Nanobody substitutions against a Listeria ABM domain-containing protein

The target, an ABM domain-containing protein from Listeria, had this sequence: MLHIEAKVQVKPDLVEAFLAEVNLVIQGSLLEAGNHGYELVRSVKNSNTFYILEKWADEEAIQFHNGTDHYKHFKKNVPAFLAAPIEVALLAPVKR

The starting nanobody had this one: QVQLVESGGGLVQAGGSLRLSCTASGRTFSAYAHAWFRQAPGKERDRVSAIDWAIGRIWYHDSVKGRFTISRDNAKNTVYLQMNSLKPEDTAVYYCAAHDYGRSSKDSFKVYWGQGTQVTVSS

Co-folded model of the target and the binder:
């Protein structure tokens, strides 16, 4: 199980347009069998900051996702909405 | 354009079985990803199972693993959800959904939904 956390800081006047674009990638991603969760959440402290919380079965599932049209469309269009570069963390569970 | 129609819902006793069907028109299933979702009264819609036929990956929600099986019949353009050992907690409207990965048409981002079929599991 792999986790992705993507912090997305959005220009205040473009939040609605961003939400429309991110909905497309969410809808497509939720049909991917390698996806184990895909959630958009909002920072309580800064209403223009969002996090995309993703769970993937393995690296192959992420590579498949990166080749989809819904992901490629999002990657091409999202830069126009950003107040800062997206911060991405690829994470694994802590085994004990 | 893909259109989806669910069937096979109904009333069943706990411990029973049902097979849901999702029939598509307009395209073959060989290129599609499919998922089953369900929504109980007053609850959010939950993903139950998903399948990507291109790479053969299947996913099940933990609450249905070992009880539910997703499959298809290409000759009938139909995807199935076999539901065994049904519990009252499985009571919901079940929806099928489909998406065509990697197509570069206007419809490549569109998720197609069926109208839903009611499943009621009595104790």
């Amino acid at each position: 199980m792999l986790h992705i956390e993507a912090k997305v800081q959005v220009k205040p006047d473009l939040v609605e347009a961003f939400l429309a674009e991110v909905n497309l990638v969410i809808q497509g991603s939720l049909l991917e069998a390698g996806n184990h969760g895909y959630e958009l959440v909002r920072s309580v402290k800064n209403s223009n900051t969002f996090y995309i919380l993703e769970k993937w079965a393995d690296e192959e599932a992420i590579q498949f996702h990166n080749g989809t049209d819904h992901y490629k469309h999002f990657k091409k269009n999202v830069p126009a909405f950003l107040a800062a570069p997206i911060e991405v963390a690829l994470l694994a569970p802590v085994k004990r | 354009q893909v259109q989806l129609v669910e069937s096979g819902g109904g009333l069943v006793q706990a411990g029973g079985s049902l097979r849901l069907s999702c029939t598509a028109s307009g395209r073959t299933f060989s290129a599609y990803a499919h998922a089953w979702f369900r929504q109980a009264p007053g609850k959010e819609r939950d993903r139950v199972s998903a399948i990507d036929w291109a790479i053969g990956r299947i996913w099940y929600h933990d609450s249905v693993k070992g009880r539910f099986t997703i499959s298809r019949d290409n000759a009938k353009n139909t995807v199935y959800l076999q539901m065994n050992s049904l519990k009252p907690e499985d009571t919901a409207v079940y929806y099928c959904a489909a998406h065509d990965y990697g197509r570069s048409s206007k419809d490549s981002f569109k998720v197609y939904w069926g109208q839903g079929t009611q499943v009621t599991v009595s104790s």

Residues are numbered sequentially along each chain, without an antibody numbering scheme. The structures and binding effects here are model predictions, and experiments might show something different.

The site lay on two stretches of the target. One ran from the helix bearing Leu30 and Leu31, through a loop containing Glu32 and Ala33, to His36. The other ran from the acidic Asp58 and Glu60, past Phe64, to Asp69, His70 and His73. At the start, the nanobody's framework met the leucines, its CDR2 loop covered Ala33, the acidic pair and Phe64, and its CDR3 loop reached from Leu31 across to His70 and His73.

1. The first mutant had arginine in place of Gly102 and aspartate in place of Ser104, and it seemed from the prediction to bind about as strongly as the starting design. Both positions lay in CDR3. Gly102 had grazed target Asp69, but the arginine found no lasting partner, while the new aspartate only brushed Asp69. Neither charge formed a salt bridge, and the starting design stayed.

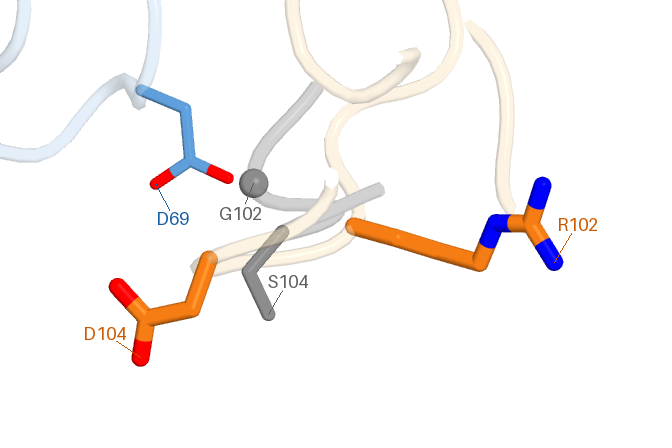
Arginine at 102 and aspartate at 104 near target Asp69, with old side chains gray, new ones orange and target residues blue. Here and below, any dashes link polar atoms that lie close in one sampled model; the discussion ignores those that don't recur across predictions.

2. With tryptophan in place of Tyr101, predicted affinity was about level. This CDR3 tyrosine had rested against target Glu32, Phe64 and His70. Tryptophan kept only Phe64, while binder Ser108 settled against target Asp69. A large ring on Phe64 may have been enough, but Tyr101 was retained.

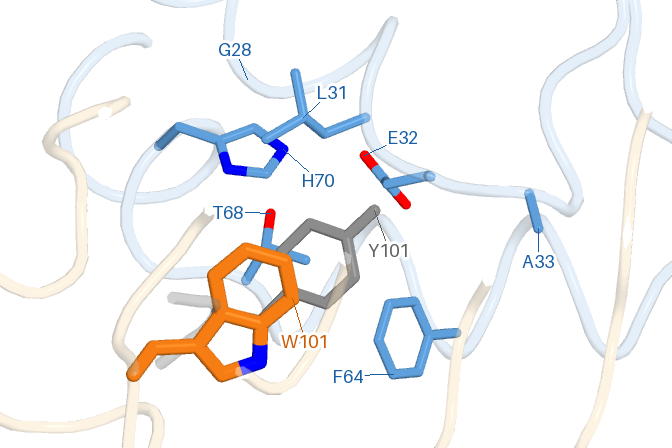
Tryptophan in place of Tyr101, with target Leu31, Glu32, Phe64 and His70.

3. Tryptophan in place of Ile55, with tyrosine in place of Arg57, made a far looser binder in the model. In CDR2, Ile55 had leaned on target Phe64, and Arg57 had lain across target Ala33 and Gly34, forming salt bridges with Asp58 and Glu60. The mutant had no reliable placement, so its contacts could not be read. Added bulk and lost charge were both possible causes, and the pair was dropped.

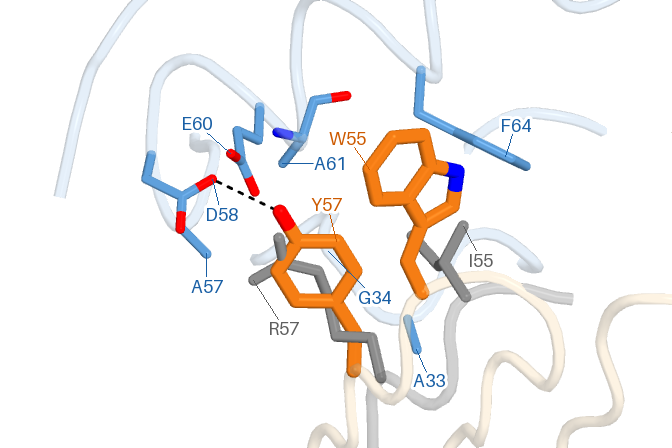
Tryptophan at 55 and tyrosine at 57, with target Ala33, Asp58, Glu60 and Phe64.

4. The mutant with threonine in place of Ser108 was predicted to bind about as strongly as the starting design. The CDR3 serine had only skimmed target Asp69, and threonine made no persistent contact. Its extra methyl group apparently found no use, and serine stayed.

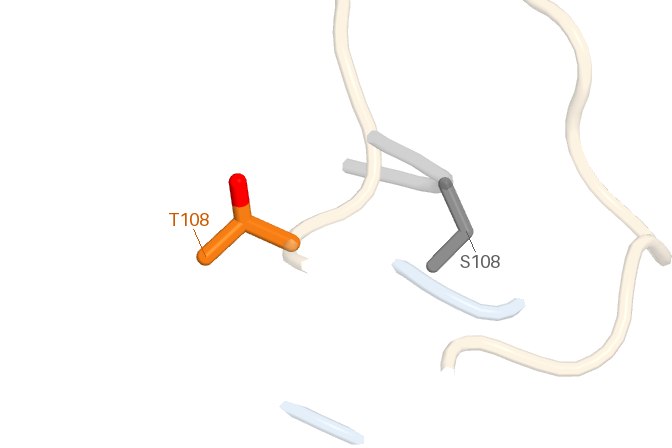
Threonine in place of Ser108, with the old binder laid onto the new pose and no target residue close enough to draw.

5. With alanine in place of Tyr32 and glutamate in place of Ala98, predicted affinity rose. Position 32, in CDR1, had no stable contact either way, and position 98, in CDR3, just grazed target Leu31 in both. Binder Asp52 left target Phe64, and binder Arg57 lost its salt bridge to target Glu60, though that bridge reappeared in later models. These contacts did not explain the gain, and neither substitution could be credited alone. This became the best design so far.

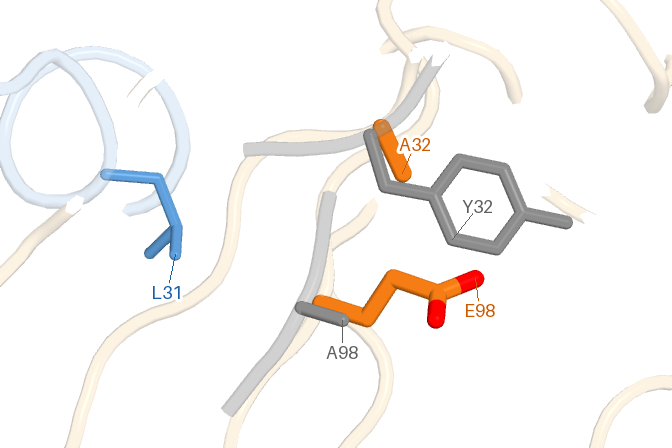
Alanine at 32 and glutamate at 98, with target Leu31.

6. Glycine in place of Arg103 left the binder neither tighter nor looser, by prediction, than the best design so far. The CDR3 arginine had no regular partner on the target, and glycine came only into glancing contact with target Asp69. The side chain seemed dispensable in this background, but the substitution was not adopted.

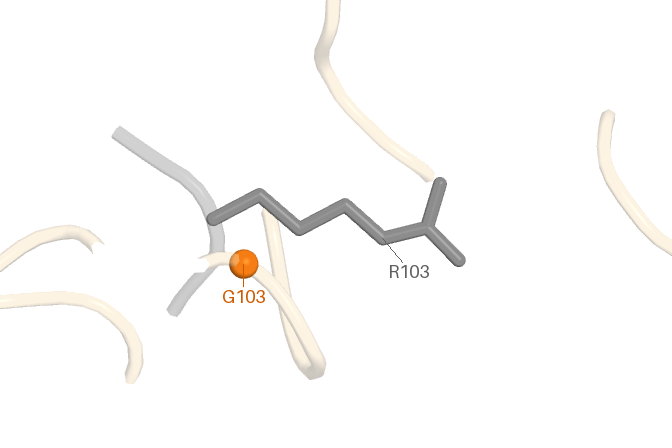
Glycine in place of Arg103, with no target residue close enough to draw.

7. The mutant with threonine in place of Ile55 appeared, in the model, to bind more strongly than the best design so far. Both side chains lay against target Phe64. Threonine is branched like isoleucine but smaller and more polar, so perhaps it suited a partly exposed spot beside the ring. That was only an inference, since no contact was gained, and binder Arg57 and Tyr101 let go of target Gly34 and His70, respectively. Thr55 was carried forward with Ala32 and Glu98.

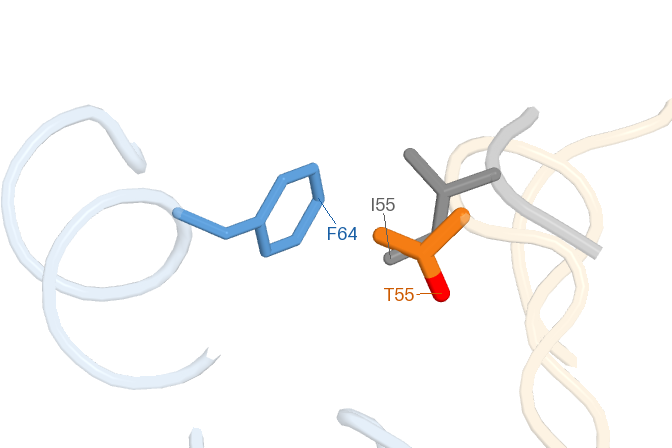
Threonine in place of Ile55, beside target Phe64.

8. With arginine in place of Asp100, predicted affinity fell. Neither residue at this CDR3 position held on to the target, and binder Arg57 and Tyr101 actually regained target Gly34 and His70. Reversing the charge may have disturbed the loop itself, but the interface offered no explanation. Asp100 stayed.

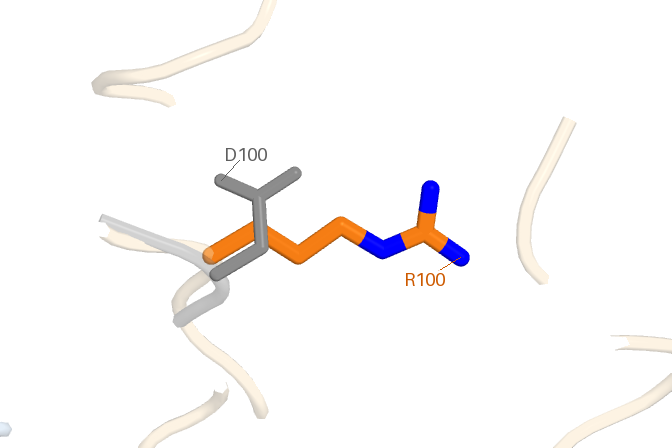
Arginine in place of Asp100, with no target residue close enough to draw.

9. Glycine in place of Arg103, now alongside Thr55, gave a looser binder in the prediction. Neither residue made lasting contact, while binder Tyr101 gained a hydrogen bond to the backbone of target Leu31 and touched His70. The contacts did not explain why a previously neutral substitution now carried a cost, and arginine was kept.

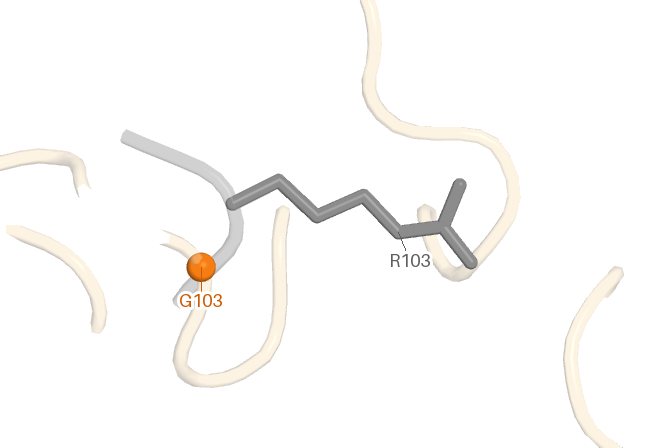
Glycine in place of Arg103 in the Thr55 design, with no target residue close enough to draw.

10. The mutant with threonine in place of Ile58 and alanine in place of His99 was predicted to bind far less strongly than the best design so far. Position 58, in CDR2, only brushed target Ala33 either way. His99, in CDR3, had nestled against target Gly28 and Leu31 and hydrogen-bonded to His70, whereas alanine scarcely reached Leu31. Binder Ala35 and Asp52 picked up contacts, and Ser108 left target Asp69. Losing the histidine's link between the two stretches was the likelier cause, though it was not isolated. Both substitutions were discarded.

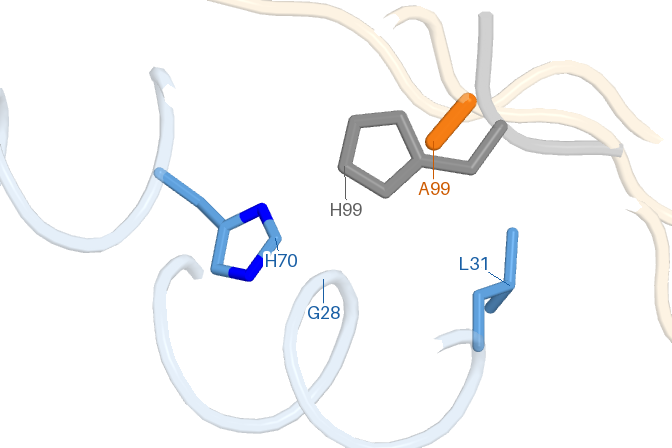
Alanine in place of His99, with target Gly28, Leu31 and His70.

11. With glutamine in place of Tyr101, predicted affinity dropped sharply. Glutamine still met target Phe64, which binder Asp52 now also touched, but it lost target Glu32. Tryptophan had also lost Glu32, at no evident cost in the starting design, so the missing aromatic surface was the more plausible reason. Tyrosine remained.

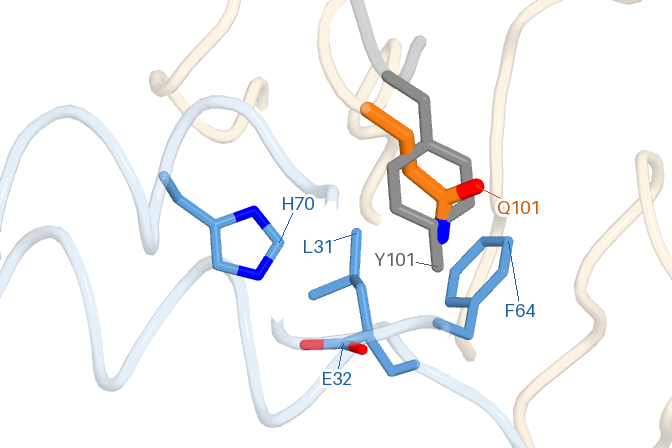
Glutamine in place of Tyr101, with target Leu31, Glu32, Phe64 and His70.

12. Arginine in place of Gly102, this time alone, made a much looser binder in the model. Like glycine, it merely grazed target Asp69, with no salt bridge, so the contacts did not account for the loss. The loop may have needed glycine's flexibility, but only in some settings, since the first mutant had tolerated arginine alongside Asp104. Gly102 was kept.

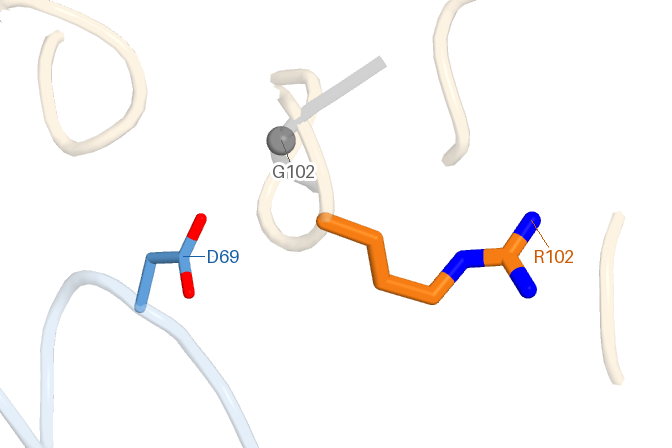
Arginine in place of Gly102, near target Asp69.

13. The mutant with glutamine in place of Phe109 was expected to bind far less strongly than the best design so far. The CDR3 phenylalanine had lain against target His70 and His73. Glutamine kept His73 and hydrogen-bonded to it, but lost His70, while binder Asp52 and Tyr101 added contacts. A hydrogen bond was apparently a poor exchange for a ring spanning both histidines, and Phe109 stayed.

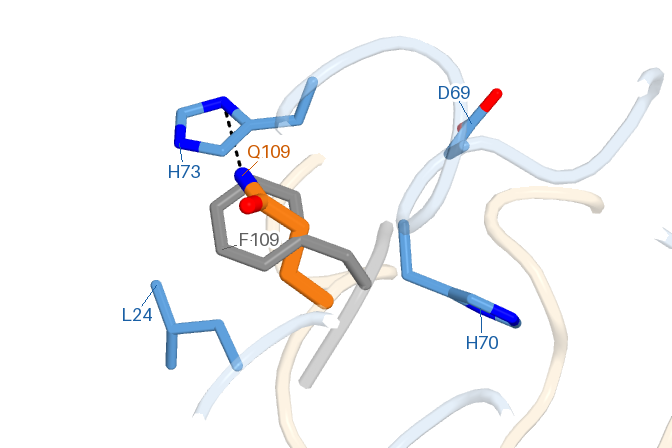
Glutamine in place of Phe109, with target Leu24, Asp69, His70 and His73.

14. With tyrosine alone in place of Arg57, predicted affinity was down steeply. Tyrosine spread over target Ala33, Gly34, Ala57, Asp58 and Ala61, hydrogen-bonding to Asp58 and the Ala61 backbone. But the salt bridges to Asp58 and Glu60 were gone, and binder Arg47, Ala97 and His99 each lost a contact, although Asp52 and Tyr101 gained some. Positive charge seemed to matter more at this acidic patch than broad coverage, which might also explain the third mutant. Arg57 was retained.

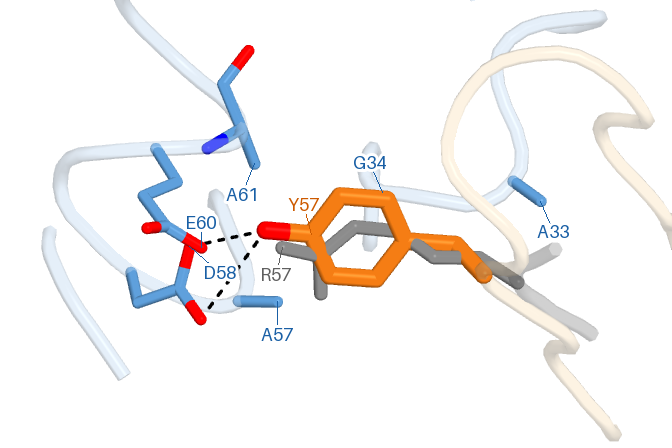
Tyrosine in place of Arg57, with target Ala33, Asp58, Glu60 and Ala61.

15. Arginine in place of Gly102, with proline in place of Lys106, gave a looser binder by prediction. The arginine lost glycine's faint touch on target Asp69, and CDR3 position 106 stayed clear of the target throughout, while binder Tyr101 regained target His70. The loss was milder than with arginine alone, for no reason visible in the contacts. Neither substitution was kept.

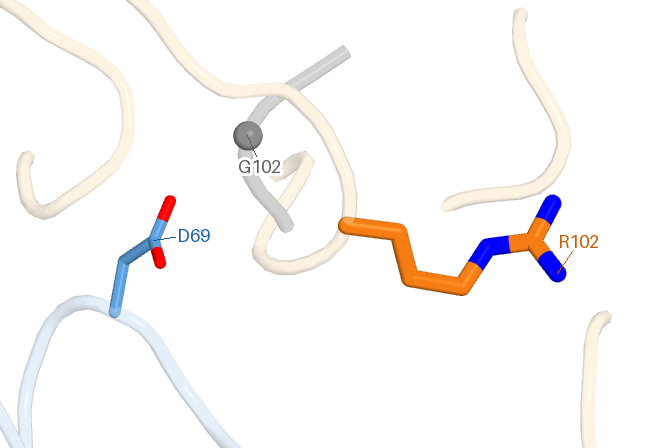
Arginine in place of Gly102, from the double mutant, near target Asp69.

16. The mutant with glycine in place of Ala50 was predicted to bind much less strongly than the best design so far. The methyl group of this CDR2 alanine had sat against target Ala33, which glycine hardly reached. Binder Arg47 also lost a hydrogen bond to target Asn35, although binder Tyr101 gained bonds to the backbone of target Leu31 and Glu32. Removing one methyl probably left a gap in a snug fit or loosened the backbone, and alanine stayed.

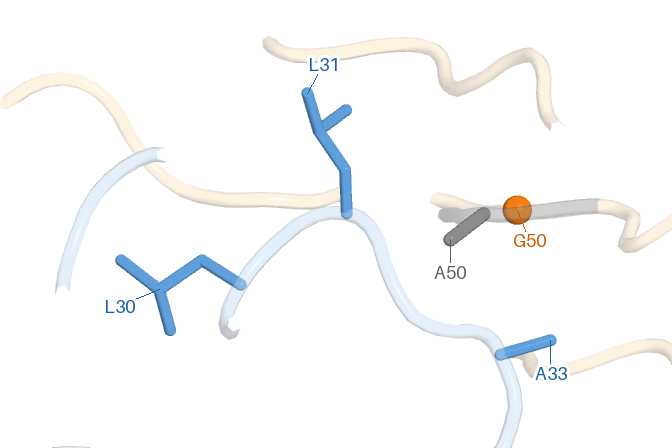
Glycine in place of Ala50, with target Leu30, Leu31 and Ala33.

17. With tyrosine in place of Phe109, predicted affinity was essentially flat. Tyrosine kept target His70 and His73 and also reached Leu24, while binder Ala35 and Tyr101 met target Leu31 and His70, respectively. Set beside the glutamine result, this suggested that the ring mattered and the hydroxyl was merely tolerated. Phenylalanine was retained.

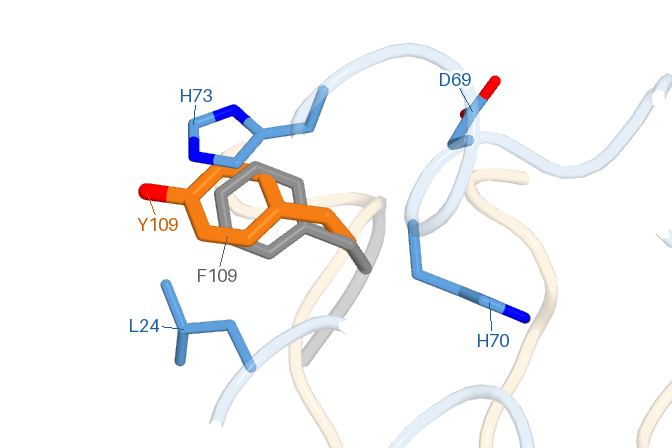
Tyrosine in place of Phe109, with target Leu24, Asp69, His70 and His73.

18. Glutamine in place of His34, with alanine in place of His99, made a looser binder in the model. Position 34, in CDR1, only skimmed target Leu31 either way. Alanine again gave up target Gly28, the hydrogen bond to His70 and most of the contact with Leu31. Binder Ala97 and Ser108 lost contacts, while Tyr101 and Arg103 gained them. Suspicion again fell on the loss of His99, though it was still untested alone. The pair was dropped.

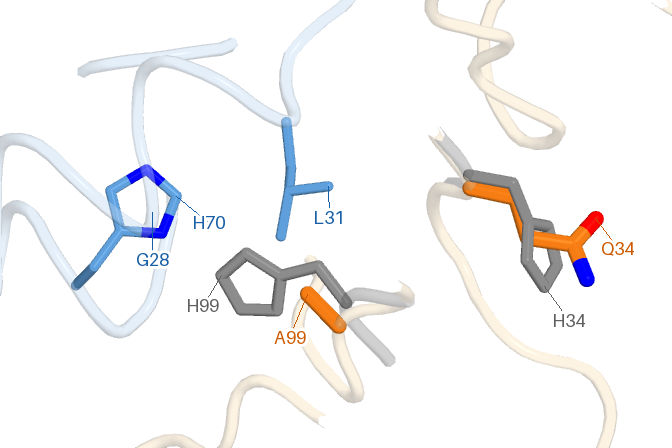
Glutamine at 34 and alanine at 99, with target Gly28, Leu31 and His70.

19. The mutant with tyrosine in place of Trp59 seemed, from the prediction, to bind less strongly than the best design so far. Both rings at this CDR2 position lay on target Ala33 and His36, and binder Arg57 and Tyr101 regained target Gly34 and His70. With the partners unchanged, one could only infer that the broader indole covered them better. Trp59 stayed.

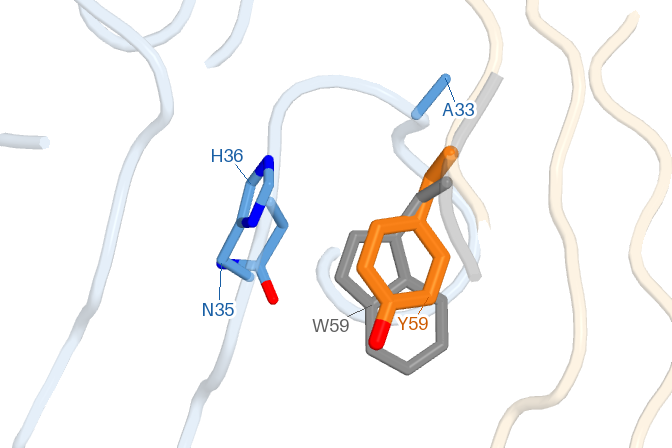
Tyrosine in place of Trp59, with target Ala33, Asn35 and His36.

The best design overall was the seventh mutant, carrying Ala32, Glu98 and Thr55. It was predicted to bind far better than the start, with moderate confidence in the modelled interface. Its sequence was: QVQLVESGGGLVQAGGSLRLSCTASGRTFSAAAHAWFRQAPGKERDRVSAIDWATGRIWYHDSVKGRFTISRDNAKNTVYLQMNSLKPEDTAVYYCAEHDYGRSSKDSFKVYWGQGTQVTVSS

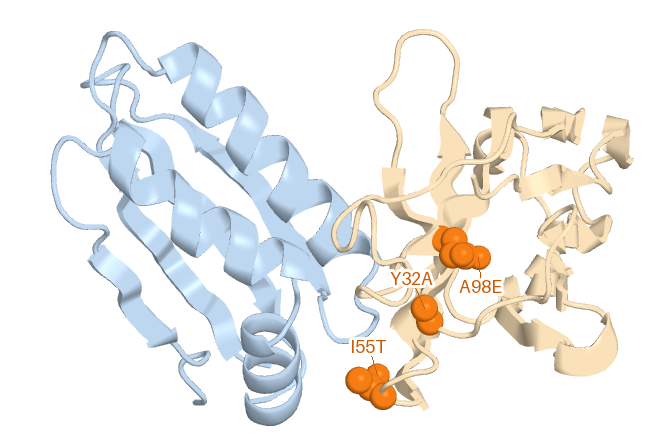
The final complex, with the target pale blue, the binder pale orange and side chains that differ from the start as orange spheres.

So what did this target want from a binder? In CDR2, the predictions favored a positive arginine at 57 facing target Asp58 and Glu60, alanine's methyl at 50 against target Ala33, and a broad tryptophan at 59 over target Ala33 and His36. Beside target Phe64, they preferred threonine to isoleucine at 55. In CDR3, they favored aromatic rings at 101, against target Phe64, and at 109, across target His70 and His73. They probably also favored histidine at 99, linking target Leu31 and His70.

Binder Phe37, Ala97 and Val111 surrounded target Leu31, and binder Arg47 hydrogen-bonded to the backbone of target Leu30, Glu32 and Asn35, but none of these was varied. Binder Ser108 ended up hydrogen-bonded to target Asp69. Ala32 and Glu98 were favored as a pair, for reasons that remained unclear.

The predictions argued against trading the CDR3 rings for glutamine, removing the charge at 57, or shrinking the side chains at 50, 59 and probably 99. They also favored leaving binder Asp100, Gly102 and Arg103 alone in the final design, although these made little or no contact. Extra contacts and hydrogen bonds often came with weaker predicted binding, and they did not make up for losing a well-matched charge, ring or methyl group.